Substitutions in a Minibinder Against a DUF7832 Protein

The target was a DUF7832 domain-containing protein from Flavobacteriaceae.

Target sequence: MFGKLFNKKKKELKEVDESFVFDKAKYHFDSINEAELDEEQAYVHTGLFFAWVIKNDLYSEFLLEESNDEIEKTKSEQISPSELYMNWDGVLIGELLNKIGFNFAMDYFEFDNGEYVNDYEETLSSEDDPDIFRVRNNWENYHKIAKIIDNRFEKWNKNWC

Starting binder sequence: MTPKEIYEEFKEKVRNAKSDEEILRIHRETLEKMEALPADAEVSAVVFKVIRGAIAEVDDPAAEARIAEEGFAVLREIREAIKQ

Computed backbone of the complex, before any changes:
Amino acid sequence: MFGKLFNKKKKELKEVDESFVFDKAKYHFDSINEAELDEEQAYVHTGLFFAWVIKNDLYSEFLLEESNDEIEKTKSEQISPSELYMNWDGVLIGELLNKIGFNFAMDYFEFDNGEYVNDYEETLSSEDDPDIFRVRNNWENYHKIAKIIDNRFEKWNKNWC
Amino acid sequence: MTPKEIYEEFKEKVRNAKSDEEILRIHRETLEKMEALPADAEVSAVVFKVIRGAIAEVDDPAAEARIAEEGFAVLREIREAIKQ
Repeated sequence: MFGKLFNKKKKELKEVDESFVFDKAKYHFDSINEAELDEEQAYVHTGLFFAWVIKNDLYSEFLLEESNDEIEKTKSEQISPSELYMNWDGVLIGELLNKIGFNFAMDYFEFDNGEYVNDYEETLSSEDDPDIFRVRNNWENYHKIAKIIDNRFEKWNKNWC
Repeated sequence: MTPKEIYEEFKEKVRNAKSDEEILRIHRETLEKMEALPADAEVSAVVFKVIRGAIAEVDDPAAEARIAEEGFAVLREIREAIKQ
């Protein structure tokens, strides 16, 4: 009786929508050009999230088969998060993610509904200029935001066990 | 043509394209060439590169959606053919 009424149902994982576009670097070019910022900034915020996906093994079997060398370079921090994202054409699309990664990205990364951009801005942007396009592309900043993402993922992931 | 040669041709055409409509046309033509090849892992991988390359270059979200819908329909058919 109680078990049915409380419906604290585990969130059911949806099948990966391979065609879902989470981000495209080109979406950001107009804002960046108007502000006269470095074009690399179109790649940093999603690049950091994608690097976190790689380091946490949340990518698809397709990506593993196609890019094992690039995965290893990302995990060993031999390429930067922006270079990683540029190598995937600045397009973060559902086909790159496994089932857990896709569902987490839908709940956390997706711009309209997720908290990633807010956490990114709060963690890495200046309070005087809260702009996601003024963050340096480096592994120090990765590790700052990764701690926040880890905590978000841990809480989120408890619902699937 | 090989999957690699088709992909290089695609990249050159997209680089020279002047509109989303032209990119959509190039995408469709490239998919047709890839579909004419025996389905295998290389063809599958190149089709995904074509889809991403076209999505990356268009400006209009409607064009993105159209490329994704058409491209992944082809990719799914190729992947199913590989399983047989």

All structures and substitution effects described here came from computational predictions, not from measurements.

Trial 1. A41K, in the binder's helix 3, was computed to be favorable relative to the starting design. Alanine had made no consistent target contact, whereas lysine just grazed the target's E66. Attraction between opposite charges may have helped, although no salt bridge was seen. This variant became the running best.

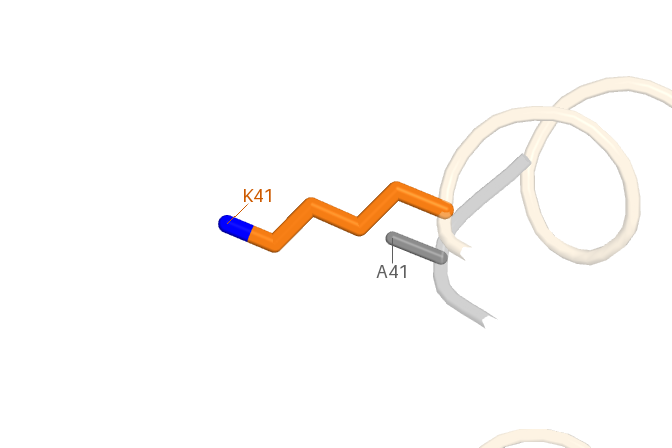
A41K is shown with no target residue near enough to draw; close-ups color the old side chain gray, the new one orange and target residues blue. Dashes in these pictures mark polar contacts in a single prediction; the text counts only contacts that most of the models share.

Trial 2. F72L, in helix 4, was strongly disfavored by the calculation. Phenylalanine had rested against the target's E18, S19, I93 and E95. Leucine kept the others but lost I93, as did the binder's F48, suggesting a cost to leaving this hydrophobic residue less covered.

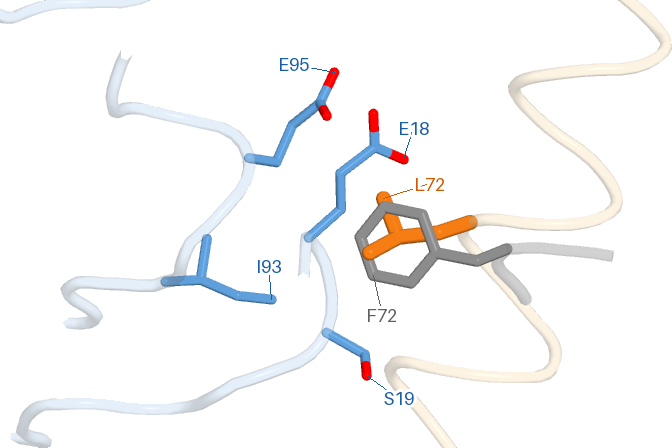
F72L is shown with target residues E18, S19, I93 and E95.

Trial 3. R79F, also in helix 4, was predicted to bind much more weakly than the running best. Arginine had formed a salt bridge with the target's E95, while phenylalanine lay against the target's F62 and E65. The new packing apparently could not replace the charge pair.

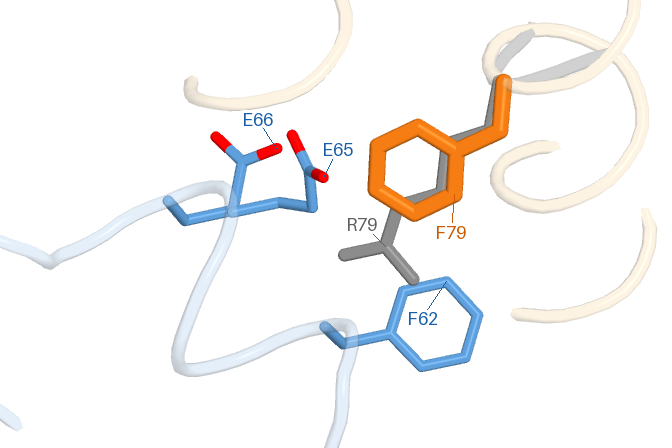
R79F is shown with target residues F62, E65 and E66, the old binder laid onto the new pose.

Trial 4. A56L, in helix 3, was computed to be highly unfavorable. Alanine had lightly touched the target's K24, K26, D89 and V91. With leucine, the binder could not be placed reliably, perhaps because this branched side chain suited the largely charged surroundings poorly.

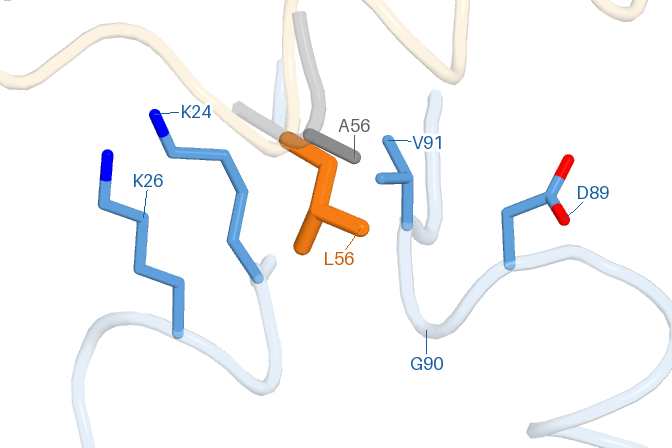
A56L is shown with target residues K24, K26, D89, G90 and V91.

Trial 5. The calculation disfavored R52G, in helix 3. Arginine had lain against the target's W88 and formed a salt bridge with its D89, while glycine only brushed these residues and V91. Losing both interactions probably explained the decline, and glycine also tends to destabilize helices.

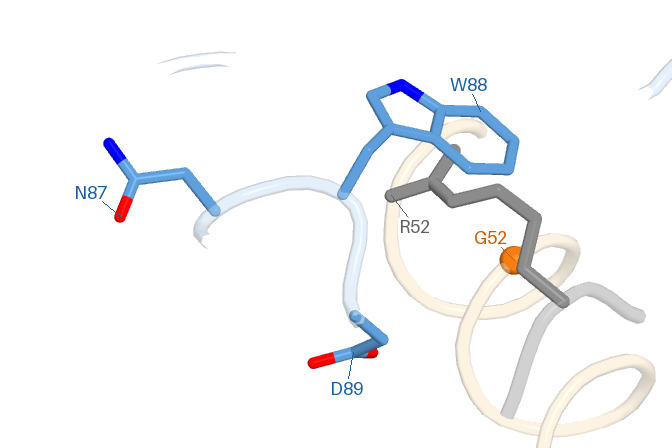
R52G is shown with target residues N87, W88 and D89.

Trial 6. A56K was predicted to bind far more weakly than the running best. In place of alanine's light contacts, lysine pressed against the target's D89 without forming a salt bridge. Its positive charge may have been unwelcome near the target's K24 and K26.

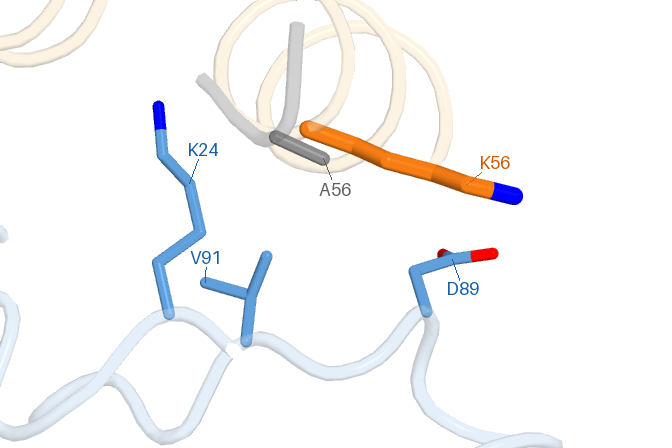
A56K is shown with target residues K24, D89 and V91.

Trial 7. I55Y, in helix 3, was computed to be very unfavorable. Tyrosine kept isoleucine's contact with the target's V21 and its backbone hydrogen bond to K24, but exchanged V91 for I93. The binder's E64 also lost its packing with the target's K24 and its hydrogen bond to Y27. The ring may have fitted this aliphatic patch poorly.

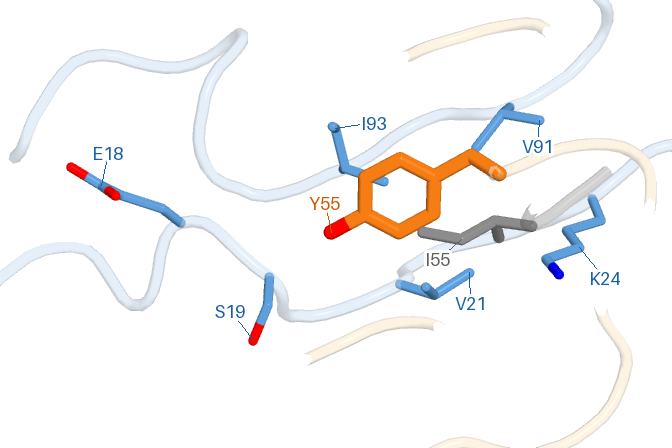
I55Y is shown with target residues E18, S19, V21, K24, V91 and I93.

Trial 8. D59I, in the loop between helices 3 and 4, was heavily disfavored by the calculation. Aspartate had formed a salt bridge with the target's K26, and the isoleucine variant had no dependable predicted position. The charge pair may have anchored the loop.

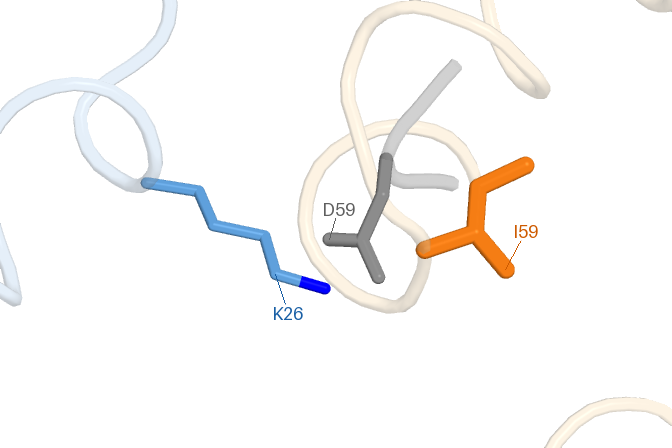
D59I is shown with target residue K26, the variant laid onto the earlier design's pose.

Trial 9. A56Y was computed to be roughly neutral and was not kept. Unlike alanine, tyrosine sat firmly against the target's K24, K26 and G90 and hydrogen-bonded to the K26 backbone. These gains may have been offset as the binder's E64 lost its packing with the target's K24 and its hydrogen bond to Y27. Size alone therefore did not explain the leucine and lysine results.

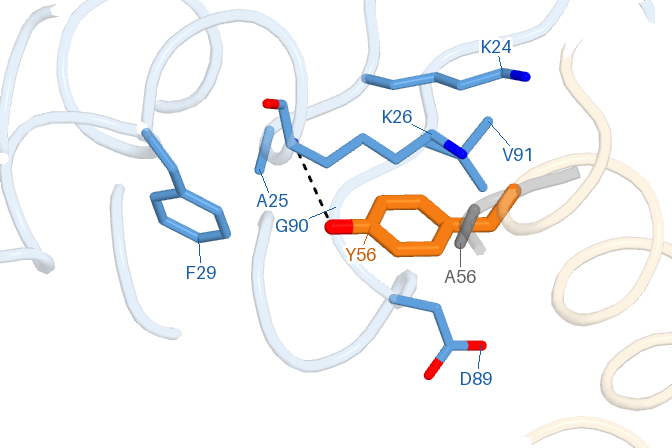
A56Y is shown with target residues including K24, K26, D89, G90 and V91.

Trial 10. R79Q was predicted to bind more weakly than the running best. Glutamine gave up the salt bridge with the target's E95, instead touching F62 and hydrogen-bonding to E66. That polar contact may explain why it cost less than phenylalanine, but neither uncharged residue matched arginine.

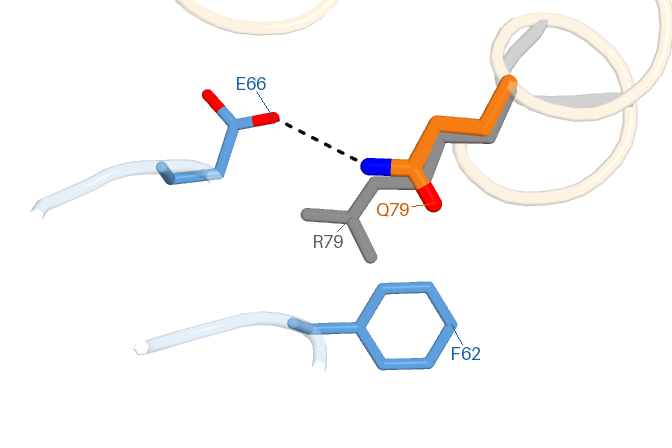
R79Q is shown with target residues F62 and E66, the old binder laid onto the new pose.

Trial 11. The calculation strongly disfavored E57P, at the end of helix 3. Proline retained glutamate's backbone hydrogen bond to the target's K26, so the contacts did not explain the decline. Its rigid ring may have strained the turn into the loop.

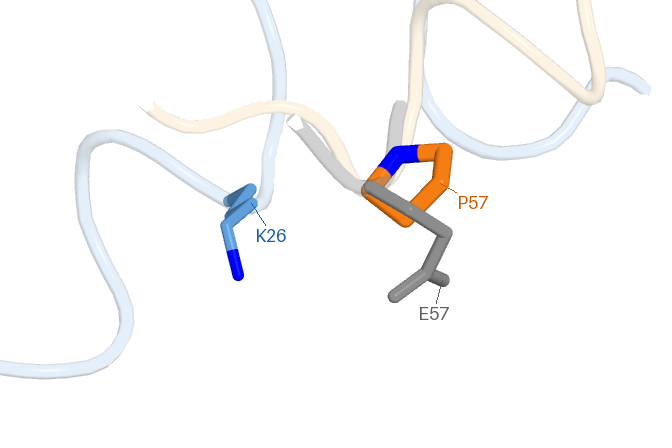
E57P is shown with target residue K26.

Trial 12. F72R was computed to be highly unfavorable. Phenylalanine's packing gave way to a complex too uncertain to interpret. Although the target's acidic E18 and E95 bordered the site, a charged side chain was probably a poor partner for its hydrophobic I93.

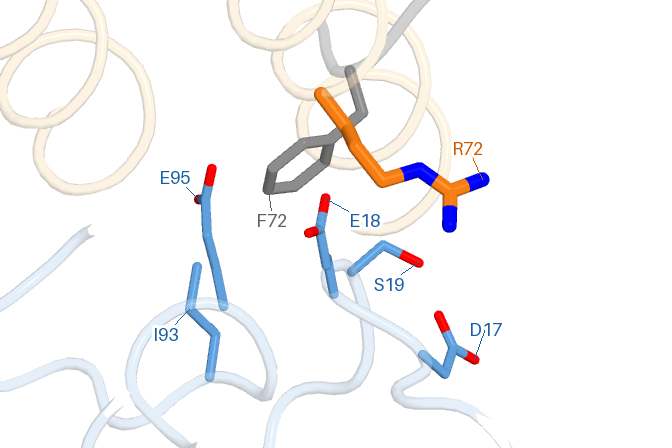
F72R is shown with target residues D17, E18, S19, I93 and E95.

Trial 13. E57I was predicted to bind more tightly than the running best. Glutamate had made a backbone hydrogen bond to the target's K26, whereas isoleucine only skimmed that residue, so the contacts offered no explanation for the gain. The running best became A41K+E57I.

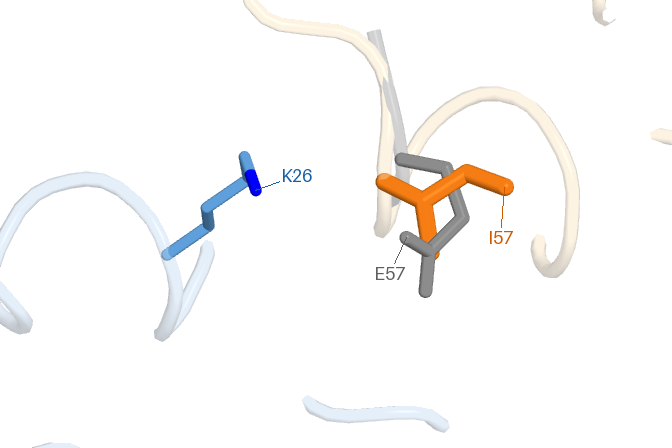
E57I is shown with target residue K26.

Trial 14. F72I was favored by the calculation. Isoleucine preserved phenylalanine's contacts with the target's E18, S19, I93 and E95. The binder's I57 gained a backbone hydrogen bond to the target's K26, while binder residues A68 and L75 settled against the target's S19 and E95, respectively. Since leucine had lost I93, side-chain shape seemed to matter more than aromaticity. The running best became A41K+E57I+F72I.

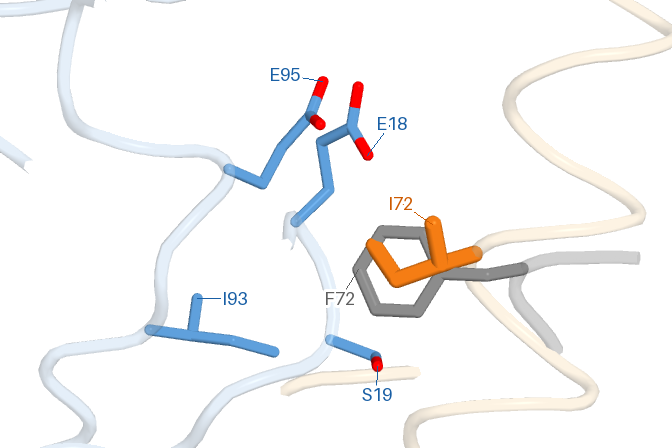
F72I is shown with target residues E18, S19, I93 and E95.

Trial 15. E35K, in helix 2, was computed to make little difference and was not kept. Neither glutamate nor lysine made a lasting contact with the target, which probably explained why the charge reversal was tolerated.

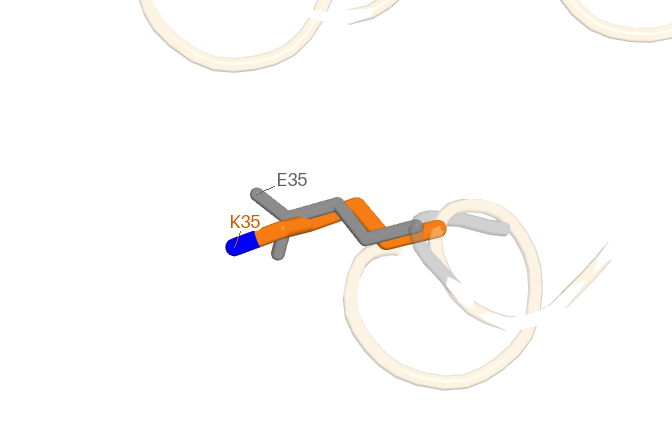
E35K is shown with no target residue near enough to draw.

Trial 16. V58Q, in the loop after helix 3, was predicted to bind much more weakly than the running best. Glutamine kept valine's backbone hydrogen bond to the target's K24, but the binder's I57 lost its bond to the target's K26, and the binder's L75 left the target's E95. Valine may have helped hold the loop in shape.

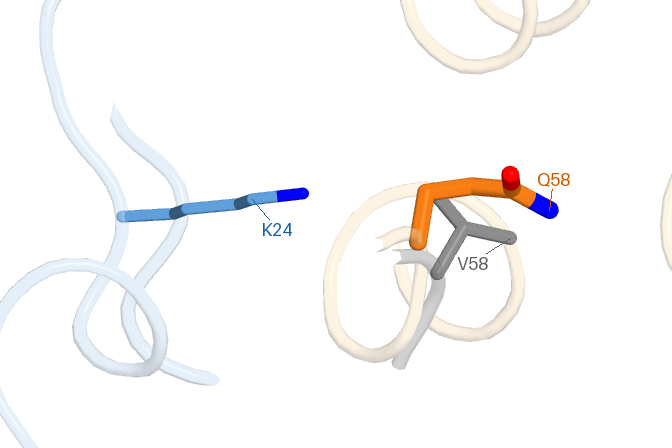
V58Q is shown with target residue K24.

Trial 17. E64L, in helix 4, was computed to be very unfavorable. Glutamate had nestled against the target's V21, K24 and Y27, forming a salt bridge with K24 and a hydrogen bond to Y27. Leucine's side chain could make neither bond, a likely reason the binder no longer docked with any certainty.

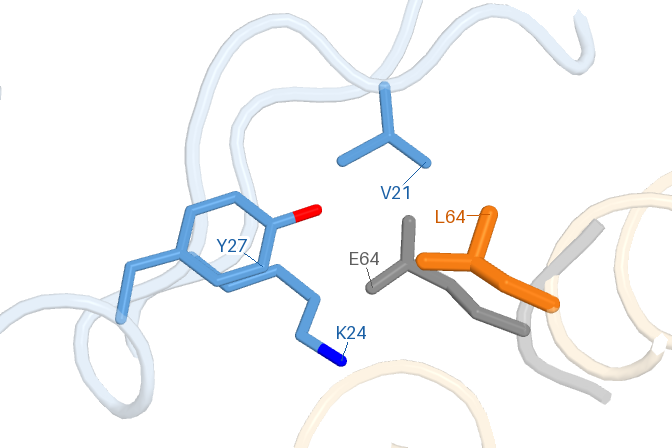
E64L is shown with target residues V21, K24 and Y27.

Trial 18. The calculation strongly disfavored E64R. The binder adopted a different pose, in which arginine formed a salt bridge with the target's E34 in place of glutamate's contacts. Together with the leucine result, this suggested that the original pose relied on a negative charge beside the target's K24.

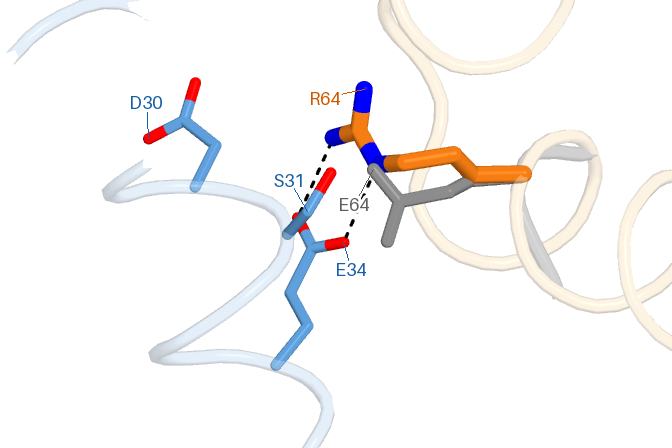
E64R is shown with target residues D30, S31 and E34, the old binder laid onto the new pose.

The best design overall was A41K+E57I+F72I. It had a confidently modelled interface and was predicted to bind much more tightly than the starting design.

Final binder sequence: MTPKEIYEEFKEKVRNAKSDEEILRIHRETLEKMEALPADKEVSAVVFKVIRGAIAIVDDPAAEARIAEEGIAVLREIREAIKQ

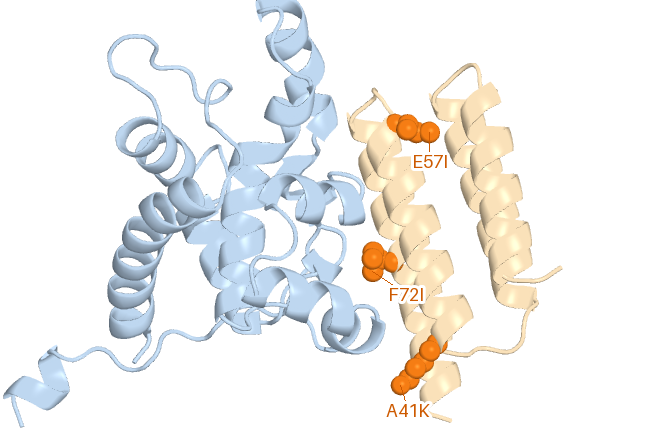
The final complex is shown with the target pale blue, the binder pale orange and side chains that differ from the start as orange spheres.

The predictions favored a hydrophobic core flanked by matched charges. In the core, the binder's F48, which was never varied, lay against the target's F62, W88, I93, E95 and L96. Isoleucine was preferred at binder position 55, against the target's V21 and V91, and at position 72, against its I93. Around the core, the calculation favored arginine at binder positions 52 and 79 for the target's D89 and E95, aspartate at 59 for its K26, and glutamate at 64 for its K24 and Y27. The binder's R76, also untested, paired with the target's E18. Lysine at binder position 41 and isoleucine at 57 helped for less evident reasons.

The predictions argued against removing or reversing the paired charges, and against tyrosine at binder position 55 or leucine or arginine at 72. Near the backbone hydrogen bonds to the target's K24 and K26, they favored alanine or tyrosine over leucine or lysine at binder position 56, no proline at 57, and valine over glutamine at 58.